Target, diadenosine tetraphosphate (Ap4A) hydrolase from Actinoplanes: MRADGAGDDGCRWCGDRRDETEFGLRVWSGRVTDTYVPRRSFVRGYAIVVWRGRHVVEPIDLSPVESDLYHREVLTVARAIRDCFRPAKLNYLTLGDRRSHLHTHVAARYPDDVGGSGPLPAGEPPVLAEETWRADAAAVKILLS

Starting design, a 69-residue minibinder: SDSTLDSRVLKGLKERFKESKENLTIEKIEQVTREVEKMKRRAGGDSAVRELLEEVLKMLKEFRRKAKQ

Computed backbone of the complex, before any changes:
Amino acid sequence: MRADGAGDDGCRWCGDRRDETEFGLRVWSGRVTDTYVPRRSFVRGYAIVVWRGRHVVEPIDLSPVESDLYHREVLTVARAIRDCFRPAKLNYLTLGDRRSHLHTHVAARYPDDVGGSGPLPAGEPPVLAEETWRADAAAVKILLS
Amino acid sequence: SDSTLDSRVLKGLKERFKESKENLTIEKIEQVTREVEKMKRRAGGDSAVRELLEEVLKMLKEFRRKAKQ
């Protein structure tokens, strides 16, 4: 895990907030986060909520006000995912082992999805079909408008 | 991918717009309509995306019509 020595010099998420990147489509700019629907996913109904501003690694390094806003925005995205995709369950994951810039995954879960009765797989997710990815991103963006 | 899931997505969007407890203003309806039309133009020949967006536009037209009554 990389220590944060110089802020955003090695962190794409400190600076790259374009609406479409090779990673995904931005579907919402909240008060303190940007939400992306990635090209790669194990399930339909998956978004990543990315902290905006200074490089923060751990949620405990947010001030109380920042922490409240961050979590409220994660829940706002989660409600959009639930309303749009109508899953059996939601998963919320704040990990950071590969990318340390603070972010939270929100993933829809279905009874017969690839995770079965456990978590979704750890590996790199497959690329969604272009039209599916764009339709899913559009649906989430509409609900967050 | 799953055609059953695509049907759920459309239904979820329809229910969200129909059962919103917050009043939708004409200004908000028009804003969302412009965003959806923009997405439709960018969709190109993708029939699945275009079908979803066309259904959303039908709902928004109906909401606009009712809001003007």

The site comprises two helical stretches of the target, D83 to F85 and E131 to L143, and nearby loop residues including R44, R86 and S145. The binder's three helices present V9, L13, F17, V36, M39, V49, L52 and V56 to this surface, while its D6, E15 and R16 form salt bridges with target R44, R86 and D83, respectively. Nothing here is measured experimentally; all structures and binding effects are computational predictions.

Each trial mutates the parent, the best design up to that point, and is compared with it.

## Trial 1: V9Y

The V9Y variant is predicted to perform worse than the parent. V9, in binder helix 1, packs against target F85, whereas the tyrosine variant has no reliable pose. A large, polar-tipped ring may not fit the space valine occupies.

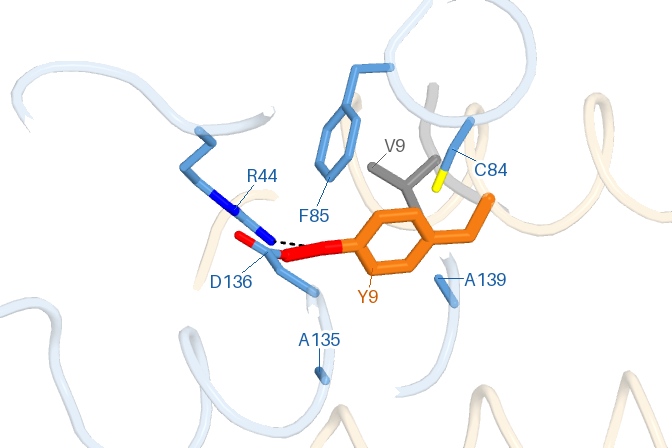
V9Y near target C84, F85 and A139, with the old side chain gray, the new one orange and target residues blue. The close-ups each come from a single predicted structure, whose polar contacts are dashed; some don't hold up in repeat predictions, and the text doesn't count them.

## Trial 2: R8W/V9M

Under R8W/V9M, the modelled interface becomes weaker. In the parent, R8 only grazes target C84, F85, R86 and Y110, and V9 rests on F85. The variant cannot be placed with confidence. Added bulk on helix 1 is a plausible cause, but the two mutations cannot be separated.

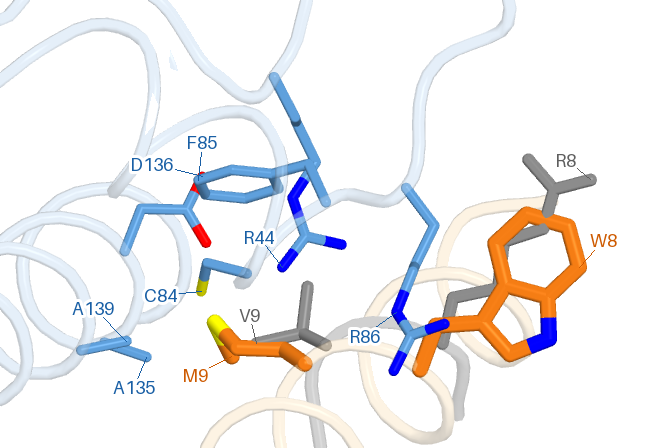
R8W and V9M with target R44, C84, F85 and R86.

## Trial 3: V9F/E15T

The V9F/E15T variant is expected to engage the target less strongly than the parent. Its pose is uncertain. Threonine cannot reproduce the salt bridge from E15 to target R86, and phenylalanine again puts a ring where valine meets target F85. Either change could contribute.

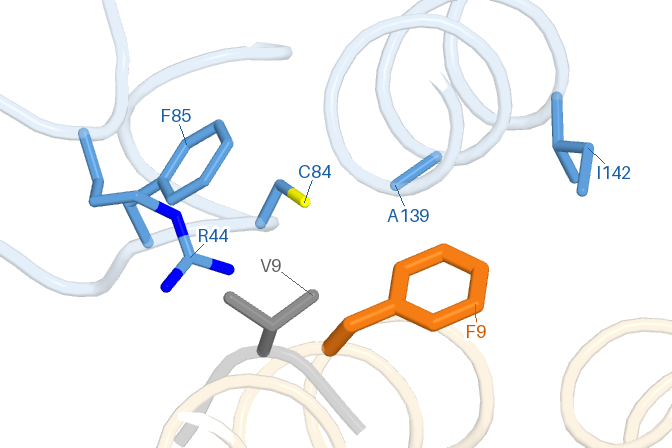
V9F beside target C84, F85 and A139.

## Trial 4: R8W/M39D/V49N

Given R8W/M39D/V49N, predicted binding drops. M39 in helix 2 packs against target A138, K141 and I142, and V49 in helix 3 against target R134 and A135. No dependable pose emerges. Polar groups on these carbon-rich patches probably lose water without adequate compensation, although R8W may also play a part.

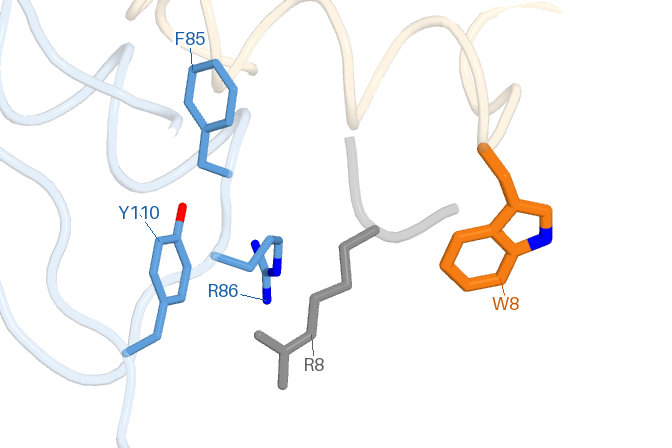
R8W near target F85, R86 and Y110, with the variant laid onto the parent's pose.

## Trial 5: L5A/D6Q

The L5A/D6Q variant performs about on par with the parent in the predictions. In the binder's N-terminal loop, L5 contacts target R44 and Y110, and D6 pairs with R44. Losing the leucine side chain and the charge has little apparent cost, but the variant's pose is unresolved, so the contacts cannot explain why. Neither mutation is kept.

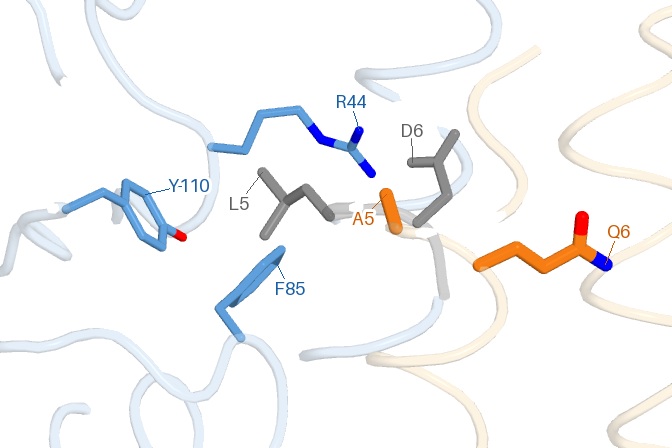
L5A and D6Q near target R44, F85 and Y110, superimposed on the parent's pose.

## Trial 6: G12N/Q31K

The computed effect of G12N/Q31K on binding is stabilizing. G12 in helix 1 only brushes the target, while N12 hydrogen-bonds to the backbone of target C84 and packs against C84 and R86. Position 31 in helix 2 has no persistent target contact before or after. The asparagine amide is therefore the likelier source of the gain, though it is not tested alone. The salt bridge from binder E15 to target R86 is lost. Both mutations carry forward into the new parent.

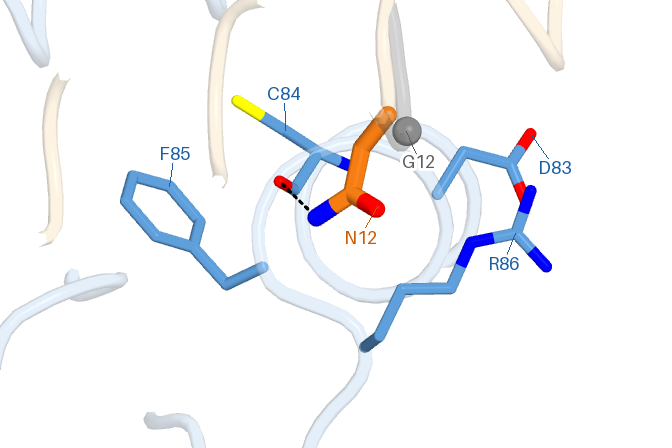
G12N against target D83, C84, F85 and R86.

## Trial 7: L5A/D6A/L52V

The L5A/D6A/L52V variant is predicted to perform far worse than the parent. L5 and D6 both contact target R44, with D6 also near the like-charged target D136, and L52 in helix 3 packs against target A135. The variant has no trustworthy pose. Since changes at 5 and 6 are tolerated in trial 5, suspicion falls on shortening L52, but both the parent and the replacement at 6 differ here.

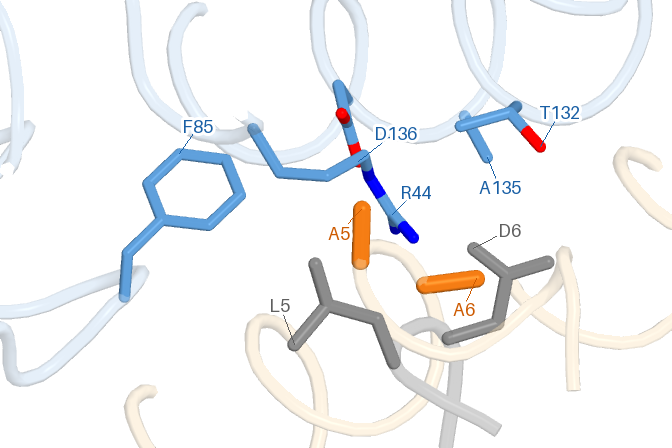
L5A and D6A near target R44, A135 and D136, overlaid on the parent's pose.

## Trial 8: V9L/L13H/D46P

Under V9L/L13H/D46P, the modelled interface becomes much weaker. V9 packs against target C84 and F85, L13 against target A139 and L143, and loop residue D46 against the like-charged target E131. No pose is well supported. Any relief from removing that repulsion may be outweighed by a polar histidine on a nonpolar patch, a reshaped side chain at 9, or proline's constraint on the loop.

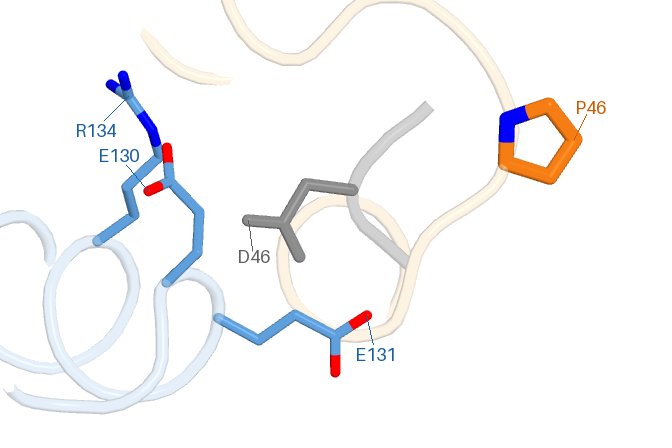
D46P near target E130, E131 and R134, laid onto the parent's pose.

## Trial 9: E35N

The E35N variant is expected to engage the target far more strongly than the parent. E35 in helix 2 makes only marginal contact with target K141 and S145, whereas N35 hydrogen-bonds to S145. Elsewhere, binder F17 gains packing against target L143, and binder K28 loses its hydrogen bond to the S145 backbone. The shorter, neutral amide, which can both donate and accept hydrogen bonds, seems to suit this edge of the site better than a carboxylate. The gain belongs to this single mutation, and the variant becomes the parent.

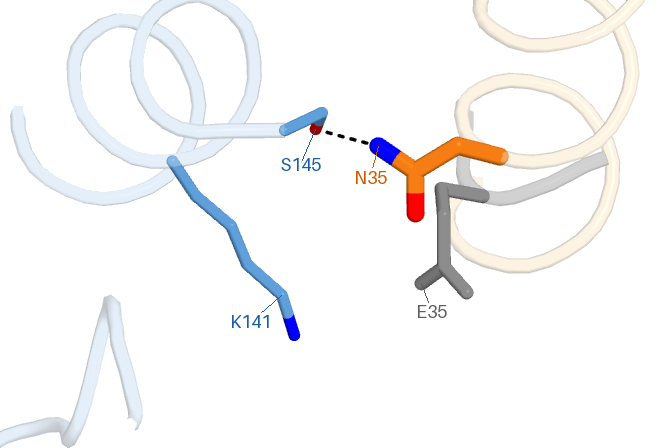
E35N beside target K141 and S145.

## Trial 10: V9L/L52F/V56G

Given V9L/L52F/V56G, predicted binding drops sharply. V9 rests on target F85, L52 now on target A138 and A139, and V56 lightly on target I142. The variant's placement is uncertain. Larger residues at 9 and 52 may crowd the interface, while glycine removes a side chain and may loosen helix 3.

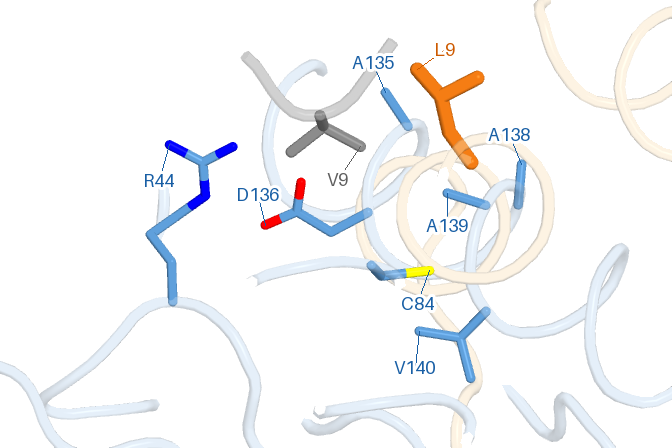
V9L near target C84, D136 and A139, superimposed on the parent's pose.

## Trial 11: L5I/L13Q

The L5I/L13Q variant performs far worse than the parent in the predictions. L5 now only grazes target A135, while L13 packs against target A139 and L143. No reliable pose is found. Glutamine is the likelier cause because, like histidine in trial 8, it brings polar atoms to a hydrophobic contact, though neither is tested alone.

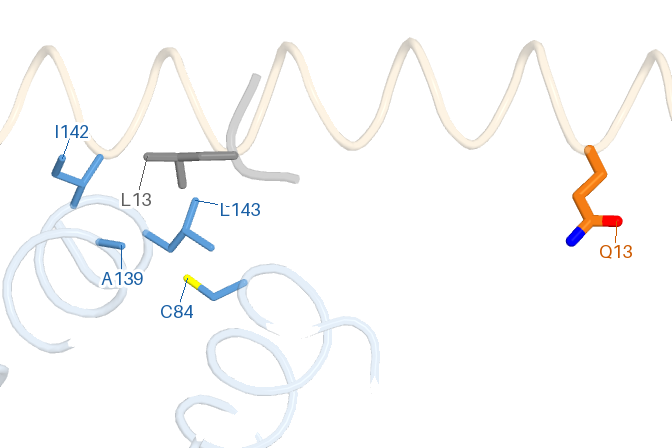
L13Q among target C84, A139, I142 and L143, overlaid on the parent's pose.

## Trial 12: L5Y/L52R/L53I

The computed effect of L5Y/L52R/L53I on binding is strongly destabilizing. L5 and L53 make slight contact with target A135 and I142, respectively, and L52 covers target A138 and A139. The variant's pose is unresolved. Two alanines offer no charge partner for arginine, which makes L52R a plausible but unisolated cause.

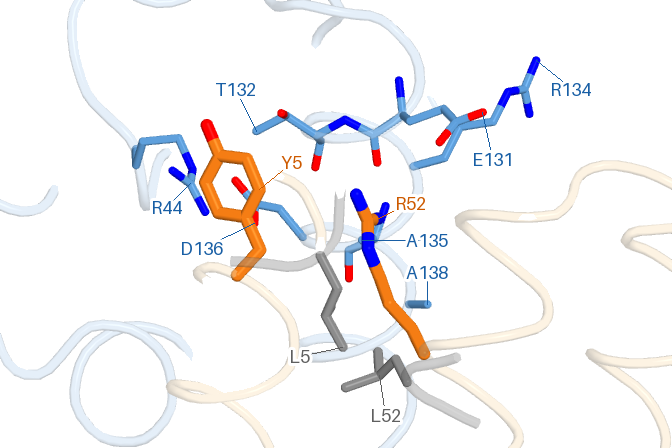
L5Y and L52R near target R44, R134, A135 and A138, laid onto the parent's pose.

## Trial 13: N12Y/R42I/V56S

The N12Y/R42I/V56S variant is predicted to perform far worse than the parent. It cannot be placed confidently. Tyrosine replaces the amide that bonds to the target C84 backbone, and serine puts a hydroxyl where V56 brushes target I142. These changes may outweigh any benefit of removing binder R42 from beside the like-charged target K141.

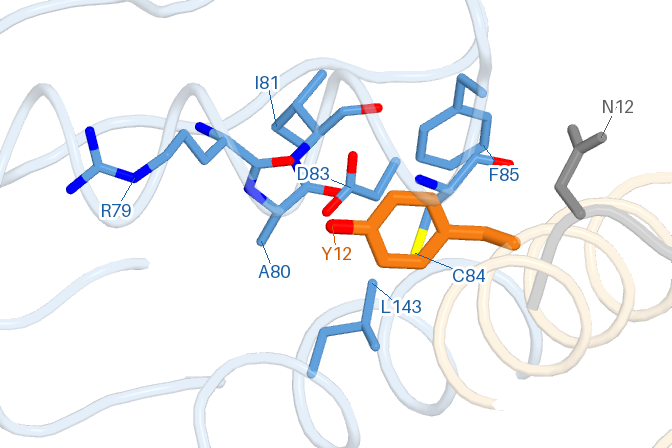
N12Y near target D83, C84 and F85, superimposed on the parent's pose.

## Trial 14: T4E/S47P

Under T4E/S47P, the modelled interface becomes much weaker. T4 in the N-terminal loop and S47 at the start of helix 3 both skim target E131, and neither replacement keeps a stable target contact. Glutamate could repel E131, and proline lacks a backbone NH to offer it, but such slight lost contacts do not explain the size of the drop.

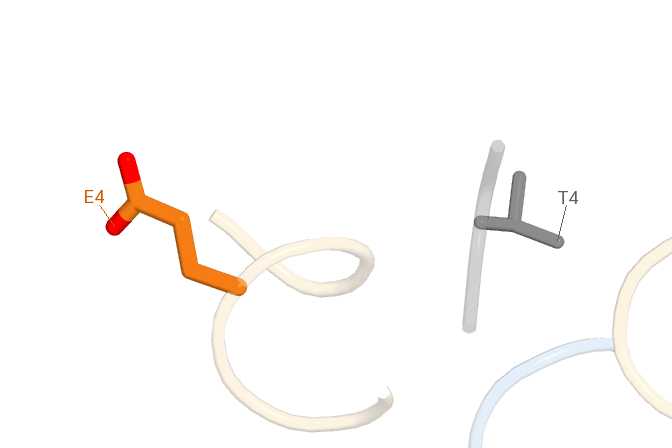
T4E with the parent laid onto the variant's pose and no target residue close enough to draw.

## Trial 15: T4E/S7V/K61G

The T4E/S7V/K61G variant is expected to engage the target far less strongly than the parent. Position 4 again loses its light contact with target E131, while positions 7 and 61 have no lasting target contact in either design. Binder F17 loses its packing against target L143, and L52 against target A138, suggesting an indirect effect. T4E is shared with trial 14, but valine and glycine could also unsettle helices 1 and 3.

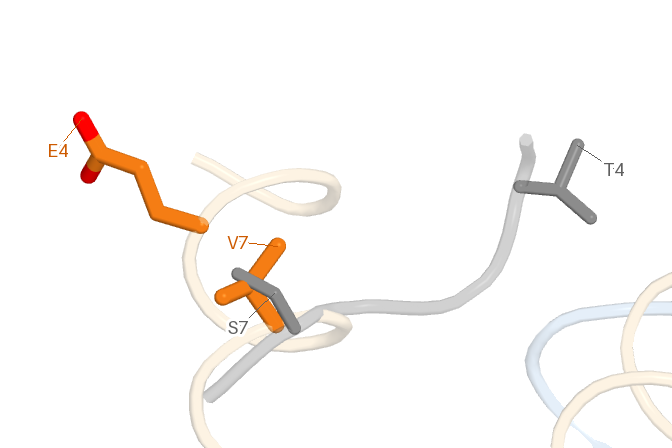
T4E and S7V with the parent laid onto the variant's pose and no target residue within drawing range.

## Trial 16: V9I/N23E/D46S

Given V9I/N23E/D46S, predicted binding rises. V9 packs against target F85 alone, whereas I9 reaches C84 as well. Isoleucine keeps valine's β-branch and adds one carbon, which may explain why it appears to fit where Y, M, F and L may not. D46 only grazes target E131, but S46 hydrogen-bonds to it, as does the backbone of binder S47. Position 23 has no sustained target contact either way, and binder F17 loses its packing against target L143. Credit cannot be divided among the mutations, and all three are kept.

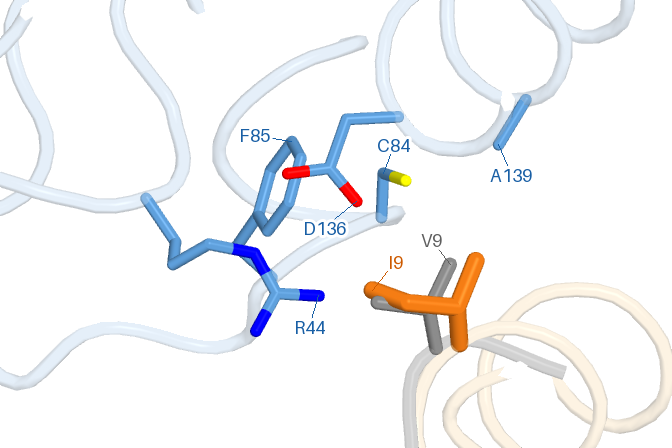
V9I against target C84, F85 and A139.

## Resulting design

The best design overall carries V9I/G12N/N23E/Q31K/E35N/D46S. It is predicted to bind far better than the starting design, and its interface is modelled with confidence.

Final sequence: SDSTLDSRILKNLKERFKESKEELTIEKIEKVTRNVEKMKRRAGGSSAVRELLEEVLKMLKEFRRKAKQ

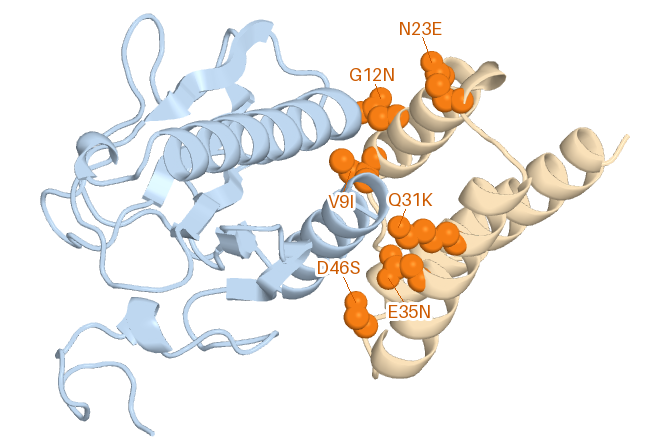
The final complex, with the target pale blue, the binder pale orange and side chains that differ from the start as orange spheres.

## What the predictions favor

The predictions favor a closely fitted hydrophobic center. Binder position 9 suits a β-branched aliphatic residue against target C84 and F85. Leucine is preferred at 13, against target A139 and L143, and at 52, against target A138, A139 and I142. Binder F17, V36, M39 and V56 also converge on I142, and V49 covers target R134 and A135.

At the rim, they favor short, neutral hydrogen-bonding groups: asparagine at 12 for the target C84 backbone, asparagine at 35 for target S145, and serine at 46 for target E131, which the backbone of binder residues 47 and 48 also engages. E35N has the clearest support. Binder D6 and R16 retain salt bridges with target R44 and D83, though the D6 charge may be dispensable.

They argue against aromatic rings at binder positions 8, 9, 12 and 52, polar or charged groups at 13, 39, 49, 52 and 56, acidic residues near target E131, and proline at 46 or 47 or glycine within helix 3. Apart from V9Y, these warnings rest on combined mutations, often without a reliable pose, and remain inferences.